Side-chain replacements in a nanobody against a DRTGG domain-containing protein from Eubacteriales

Target sequence: MTNLELEGLGFVPAGPVPEHEVTGGFCCDLLSWAMSRCTEGKVWFTVMGNINTVAVASLADAAAVVLCQEATWMPDALERAAQQGVALFTTDLPAYEAALVLARRLGQL

Starting nanobody, numbered sequentially along the chain: QVQLVESGGGLVQVGGSLRLSCVVSGSTFSKYIIGWYRQAPGKRREMVADILSSGKPYYAGSVKGRFTISRDNAKKTSYLQMNNVKPEDTGVYYCRLLSDESYWGQGTQVTVSS

The predicted pose of the binder on its target:
């Protein structure tokens, strides 16, 4: 599947969605851990809606970042994502529940 | 343990150029995202640019096309080349290693005069 399908799962795009293959999900709310552990094609579920989350996602070549629990993306994060080709989404779901939605779609449950 | 030292600040005329340096010690420099931030009097500290460990740069819209960030992993140093400076570029410039505990330098003053 690609990240273009994430809207059909109920994740709301926060800007342009450059197409990327999805390799799996990733949950983390610590930038230093995500920097070493998030890998290419991951959909990253987090509550950290700042520009540095986007920086780490760009470094990792993540397929998307999904901001959970009604958190909102900062304006400078949105600008960076558009510039560096990082797909950003939001959801009202907590990260665990959002990750389960993706895991079911990927057949990982 | 981790220390960052900025240098190269000073007085520069509008339209001029200035090169800032940030030397890092006490860490594995090559794995970090290195950022430059600035703070004008009475304003919040804002990102100017950063450079991924891969060497891929990002620039804030206000400086894109005028500033260039680079890194030299062998010297554990990041550079910020400031060209065509404007009065709004005046402020204290800080370098940062991106981490959950963020490591900052002490800052270097840049003053743009007409």
């Amino acid at each position: 599947m690609t990240n273009l399908e994430l809207e059909g799962l109920g994740f709301v795009p926060a800007g342009p969605v450059p197409e990327h293959e999805v390799t799996g999900g990733f949950c983390c709310d610590l930038l230093s851990w995500a920097m070493s552990r998030c890998t290419e094609g991951k959909v990253w579920f987090t509550v950290m809606g700042n520009i540095n989350t986007v920086a780490v996602a760009s470094l990792a070549d993540a397929a998307a970042v999904v901001l959970c629990q009604e958190a909102t993306w900062m304006p400078d994060a949105l600008e960076r994502a558009a510039q560096q080709g990082v797909a950003l989404f939001t959801t009202d779901l907590p990260a665990y529940e959002a990750a389960l939605v993706l895991a079911r779609r990927l057949g990982q449950l | 343990q981790v220390q960052l030292v900025e240098s190269g600040g000073g007085l520069v005329q509008v339209g001029g150029s200035l090169r800032l340096s940030c030397v890092v010690s006490g860490s594995t420099f090559s794995k970090y995202i290195i950022g430059w931030y600035r703070q004008a009097p009475g304003k919040r500290r804002e990102m100017v640019a950063d450079i991924l460990s891969s060497g891929k740069p990002y620039y804030a819209g206000s400086v894109k096309g005028r500033f260039t960030i680079s890194r030299d992993n062998a010297k554990k140093t990041s550079y910020l080349q400031m060209n065509n400076v404007k009065p709004e570029d005046t402020g204290v410039y800080y370098c940062r290693l991106l981490s959950d505990e963020s490591y900052w330098g002490q800052g270097t003053q840049v003053t743009v005069s007409s």

All structures and outcomes described here were computed, and none has been tested experimentally.

1. The first trial combined Y59N+D100N. In the binder, CDR2 Tyr59 only grazed target Gln83, whereas CDR3 Asp100 lay against target Leu30, Leu31 and Ser32, hydrogen-bonding to the backbone of the latter two and to the serine side chain. Predicted binding came out weaker than for the starting design, which remained the running best. No reliable pose emerged, but neutral asparagine may accept backbone hydrogen bonds less well than a carboxylate.

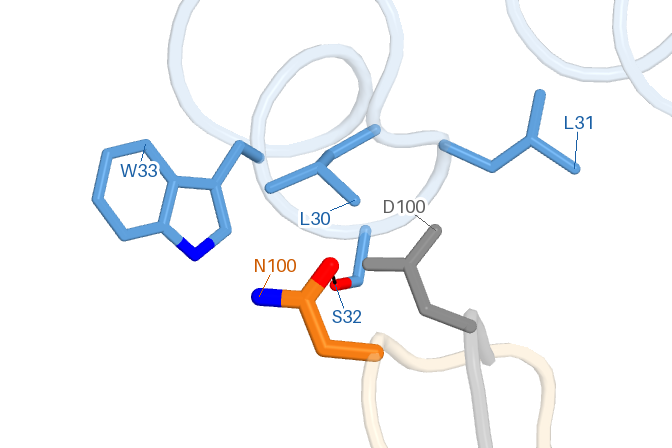
D100N beside target Leu30, Leu31, Ser32 and Trp33, with the old side chain gray, the new one orange and target residues blue. Only one of the repeated predictions is pictured each time, with dashes for its possible hydrogen bonds; the text counts only contacts that most of the models share.

2. K31H+Y58S replaced CDR1 Lys31, which brushed target Met35, and CDR2 Tyr58, which rested on target Ile51, Arg80 and Gln84. The pair left the modelled hold on the target much looser. The variant could not be placed with confidence; serine was probably too small to supply the ring's packing.

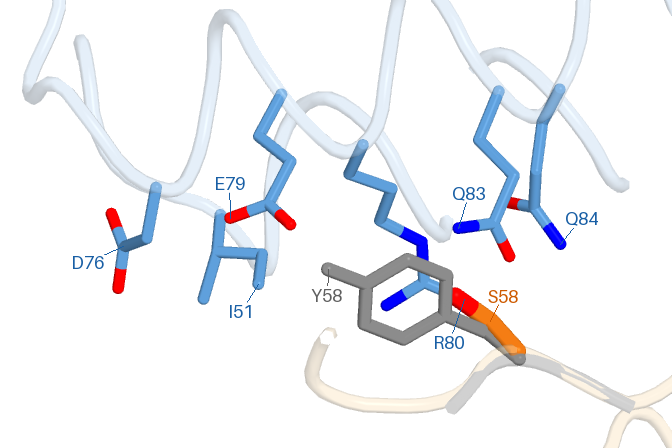
Y58S, superimposed on the earlier pose, near target Ile51, Arg80 and Gln84.

3. T28D+P57A changed CDR1 Thr28, which had no lasting target contact, and CDR2 Pro57, whose backbone hydrogen-bonded to target Gln84. The predicted strength of binding persisted, and the starting design was retained. Asp28 also stayed clear of the target, and Ala57 kept the backbone bond, which apparently did not require proline.

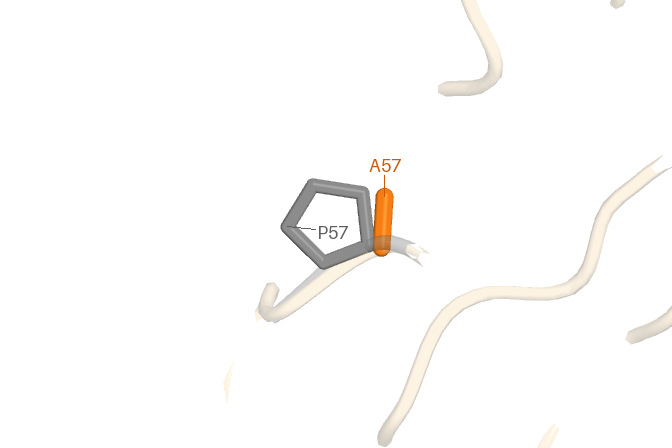
P57A, with no target residue near enough to be drawn.

4. L52F+D100E enlarged CDR2 Leu52, which lay on target Ala55, Ser58 and Leu59, and lengthened binder Asp100 at the target's Leu30–Ser32 segment. The complex was predicted to be far looser than with the running best. Its geometry was uncertain: the ring may have crowded the target helix, or glutamate may have disturbed the hydrogen bonds.

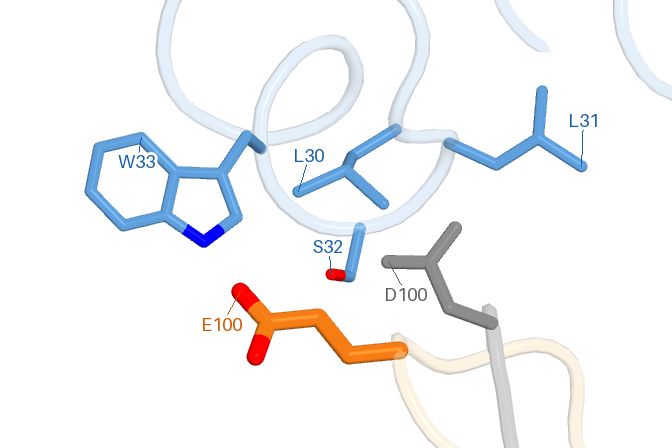
D100E, superimposed on the earlier pose, beside target Leu30 to Trp33.

5. Y59I+L98P replaced binder Tyr59, marginally touching target Gln83, and CDR3 Leu98, which packed against target Asn52. The variant was predicted to bind less favorably than the running best. No dependable pose was obtained, though proline could both reduce packing and constrain the CDR3 backbone.

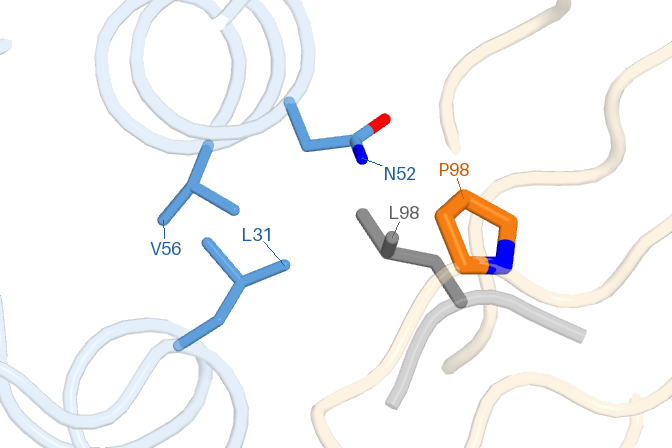
L98P near target Leu31, Asn52 and Val56.

6. P57R+Y58K placed two basic residues in CDR2, where Pro57 had bonded through its backbone to target Gln84 and Tyr58 had covered target Ile51, Arg80 and Gln84. The predicted result was a large gain, and the variant became the running best. The binder shifted: Lys58 packed on target Ser58 and Leu59 and formed a salt bridge with Asp61, while Arg57 only skimmed Leu59. In the framework, Tyr37 gained a hydrogen bond to target Arg80, Arg44 formed a salt bridge with Glu79, and Met47 moved from Ile51 to Arg80. Binder Ile33 and Asp100 lost packing on target Ala55 and Leu31, respectively. Better charge pairing probably outweighed these losses, although neither replacement was tested alone.

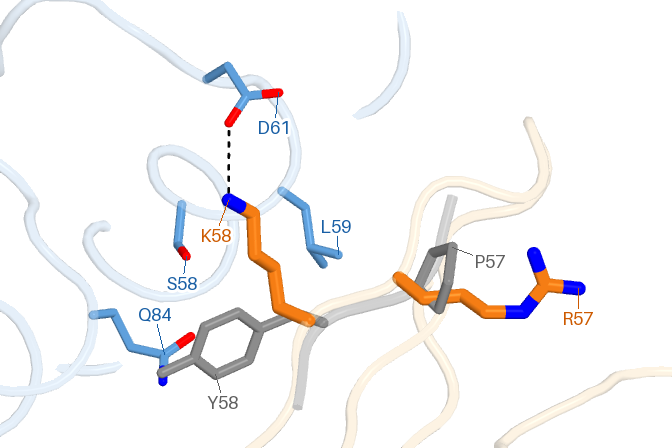
P57R+Y58K near target Ser58, Leu59, Asp61 and Gln84, with the earlier binder superimposed on the variant's pose.

7. K58H+S99P replaced binder Lys58, the partner of target Asp61, and CDR3 Ser99, which lightly touched target Leu31, Ser32 and Met35. Computed binding came out much weaker than for the running best. The pose was unresolved. Shorter and mostly neutral, histidine would be a poor salt-bridge partner, and proline may have distorted the loop beside Asp100.

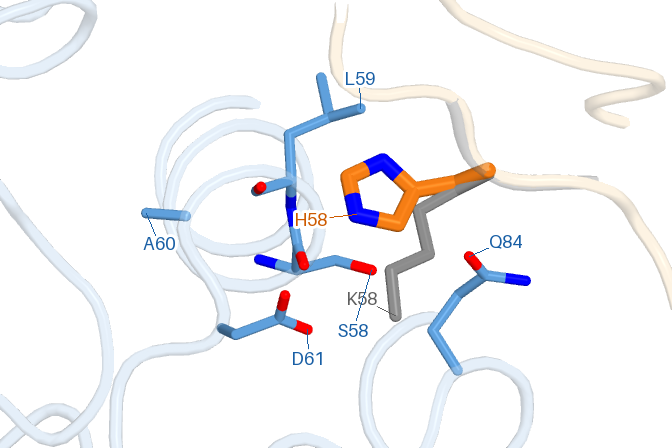
K58H, superimposed on the earlier pose, near target Ser58, Leu59 and Asp61.

8. K56S+D100E altered CDR2 Lys56, at the edge of target Leu59, Ala60 and Asp61, and binder Asp100, still bonded to target Leu31 and Ser32. The pair left the predicted hold about as it was and was not carried forward. Ser56 packed on target Leu59 and hydrogen-bonded to its backbone, while Glu100 preserved the aspartate's hydrogen bonds. Binder Lys58 lost its salt bridge to Asp61, so gains and losses may have cancelled.

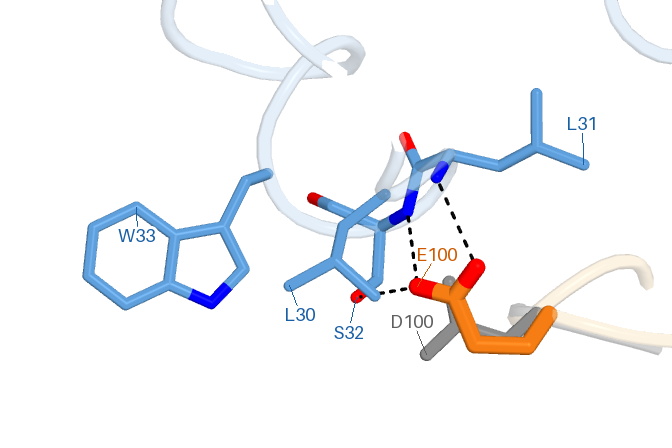
D100E alongside target Leu30, Leu31, Ser32 and Trp33.

9. L52V+S102P changed binder Leu52, now resting on target Met35, and CDR3 Ser102, which grazed target Asn52. The modelled strength of binding shrank sharply. Without a trustworthy pose the cause remained open, but β-branched valine and rigid proline could each have disturbed the local backbone.

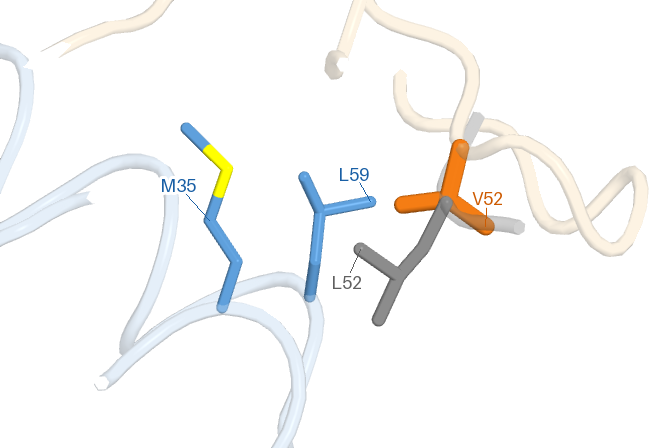
L52V near target Met35 and Leu59.

10. K31W+L52M replaced two binder residues facing target Met35: Lys31 touched it lightly, and Leu52 packed against it. The complex was predicted to be looser than with the running best. Trp31 made no more than glancing contact with Met35, and Met52 packed on target Leu59 instead. The added aromatic bulk thus found little to cover, but the contacts did not clearly explain the loss.

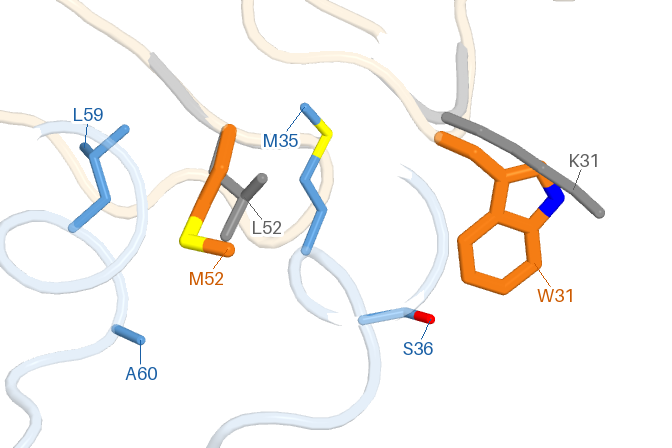
K31W+L52M near target Met35, Ser36, Leu59 and Ala60.

11. D50Q+D100E changed CDR2 Asp50, which packed on target Leu59 and formed a salt bridge with Arg80, along with binder Asp100 at target Leu31 and Ser32. The variant was predicted to bind far less favorably than the running best. No credible pose was found. Because Glu100 had kept its hydrogen bonds in trial 8, removal of the charge opposite Arg80 was the likelier cause.

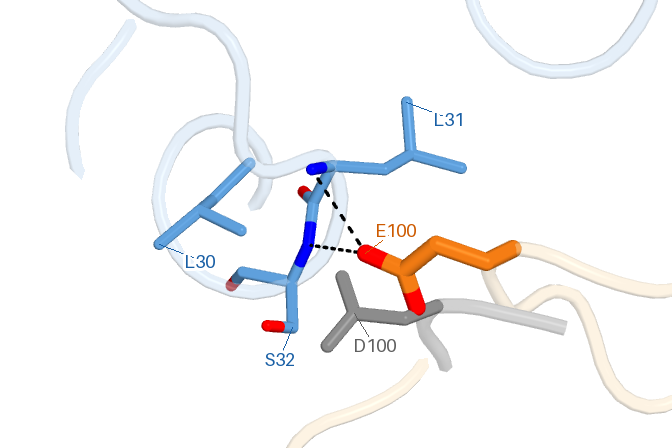
D100E next to target Leu30, Leu31 and Ser32.

12. T28D+L52N replaced binder Thr28, still without steady target contact, and Leu52, which lay on target Met35. The prediction was a gain in binding, and this variant became the running best. Asn52 of the binder packed on target Leu59, while Asp28 remained off the interface. T28D had been part of a neutral pair in trial 3, which pointed to L52N without isolating it. Met52 had also reached Leu59, so that contact alone could not explain the gain; a compact polar side chain may have suited the site better.

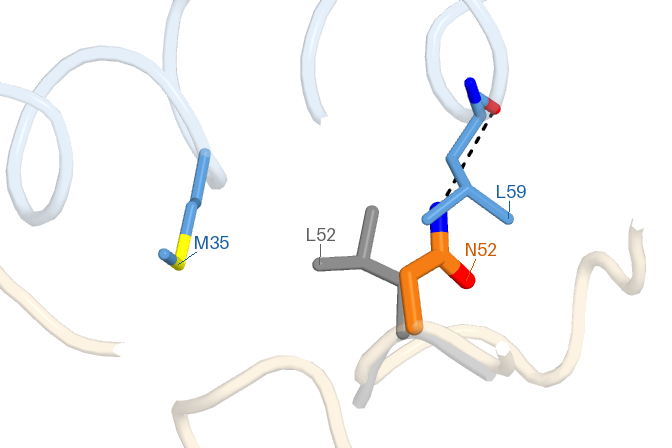
L52N near target Met35 and Leu59.

13. R96F+S102N changed CDR3 Arg96, which hydrogen-bonded to target Asn52 but sat near the like charge of Arg80, and Ser102, which brushed the same asparagine. Predicted binding came out weaker than for the running best. Phe96 packed on target Asn52 and Asn102 hydrogen-bonded to it, while binder Tyr32 and Leu98 gained packing on target Met35 and Leu31, respectively. However, binder Tyr37 lost its bond to Arg80, and Lys58 lost Ser58 and Asp61, which probably cost more than relief of the repulsion returned.

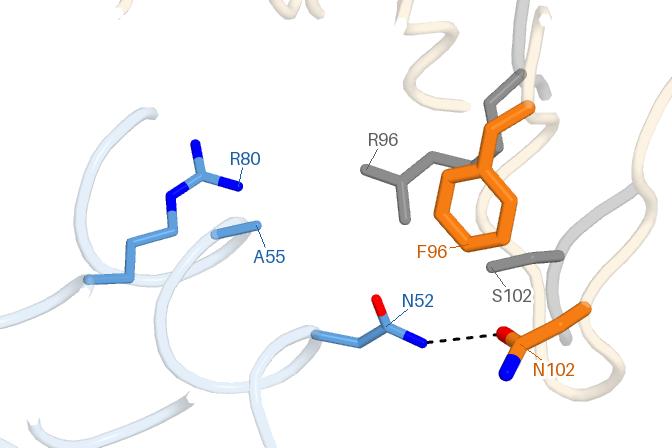
R96F+S102N near target Asn52, Ala55 and Arg80.

14. K58F+D100S replaced binder Lys58, which contacted target Ser58, Leu59 and Asp61, and binder Asp100, bonded to target Leu31 and Ser32. The pair left the computed hold far looser. Phe58 lay on target Gln84, and Ser100 scarcely reached Ser32. The running best's salt bridge from Lys56 to target Asp61 and backbone bond from Tyr59 to target Gln84 also disappeared. New packing of binder Leu98 on target Leu31 apparently could not offset the loss of polar anchors in both loops.

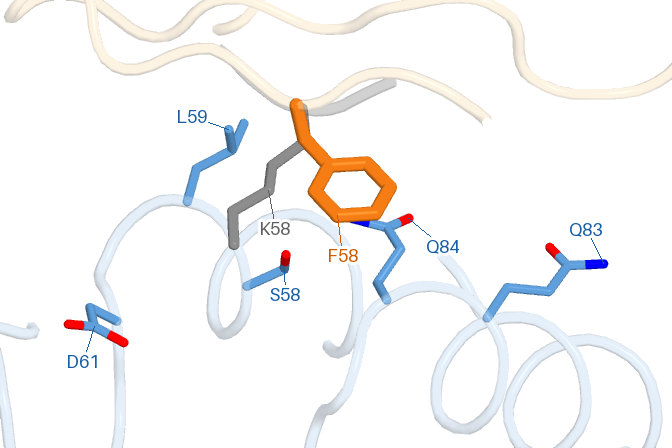
K58F near target Ser58, Leu59, Asp61, Gln83 and Gln84.

15. D50E+S102R lengthened binder Asp50, in contact with target Leu59 and Arg80, and Ser102, at the margin of target Asn52. The predicted strength of binding shrank greatly. Glu50 kept the salt bridge but no longer packed on Leu59, and Arg102 found no stable partner. Binder Tyr32 gained target Met35 and Arg96 moved clear of Arg80, but Tyr37 lost its bond to Arg80 and Lys58 its packing on Ser58. The longer acid may have displaced neighboring contacts, although Arg102 could also have contributed.

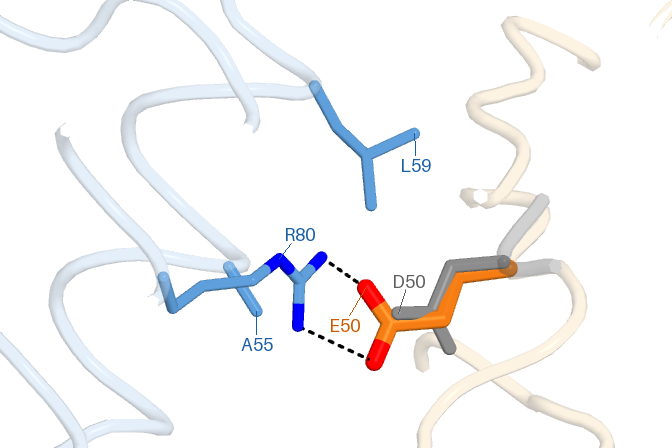
D50E near target Ala55, Leu59 and Arg80.

16. D50Y+D100A removed the binder's carboxylates facing target Arg80 and the Leu31–Ser32 backbone. The complex was predicted to be much looser than with the running best. The model gave no firm pose, plausibly because tyrosine could not form the salt bridge nor alanine the side-chain hydrogen bonds.

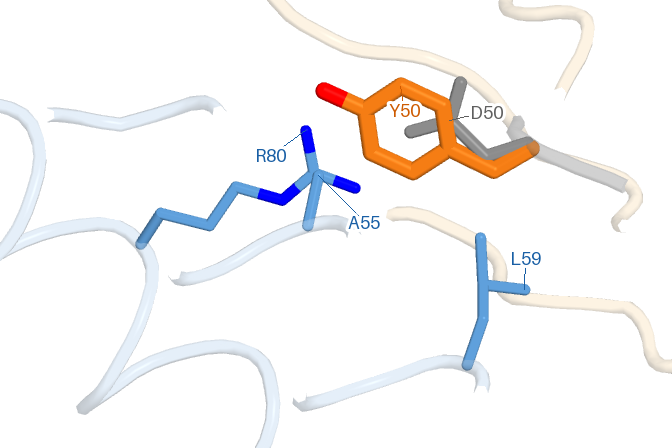
D50Y, superimposed on the earlier pose, near target Ala55, Leu59 and Arg80.

The best design overall came from trial 12 and carried T28D+L52N+P57R+Y58K. Its interface was modelled with confidence, and its predicted binding was far stronger than that of the starting nanobody.

Final sequence: QVQLVESGGGLVQVGGSLRLSCVVSGSDFSKYIIGWYRQAPGKRREMVADINSSGKRKYAGSVKGRFTISRDNAKKTSYLQMNNVKPEDTGVYYCRLLSDESYWGQGTQVTVSS

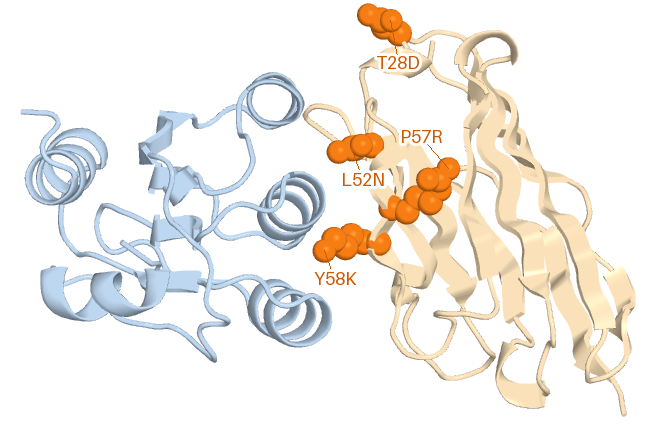
The final complex, with the target pale blue, the binder pale orange and side chains differing from the start as orange spheres.

The predictions favored a binder that combined charge pairing with packing on the target's helices. Target Asp61 was met by Lys56 and Lys58, Glu79 by Arg44, and Arg80 by the short acid Asp50, supported by Tyr37 and Met47. At binder position 100, a carboxylate, aspartate or possibly glutamate, suited the Leu31–Ser32 backbone. Aliphatic Ile33 covered target Met35, Val56 and Leu59, and Leu98 covered Met35 and Asn52. Binder Arg96 hydrogen-bonded to target Asn52, and the backbone of Tyr59 to Gln84. At binder position 52, the best design had a compact asparagine against Leu59.

The predictions disfavored variants that lost the charge at binder positions 50, 58 or 100, lengthened Asp50, exchanged Arg96 for an aromatic ring, introduced proline into CDR3, or placed phenylalanine, valine or methionine at position 52. Because every trial paired two replacements, these preferences remained inferences for any single position.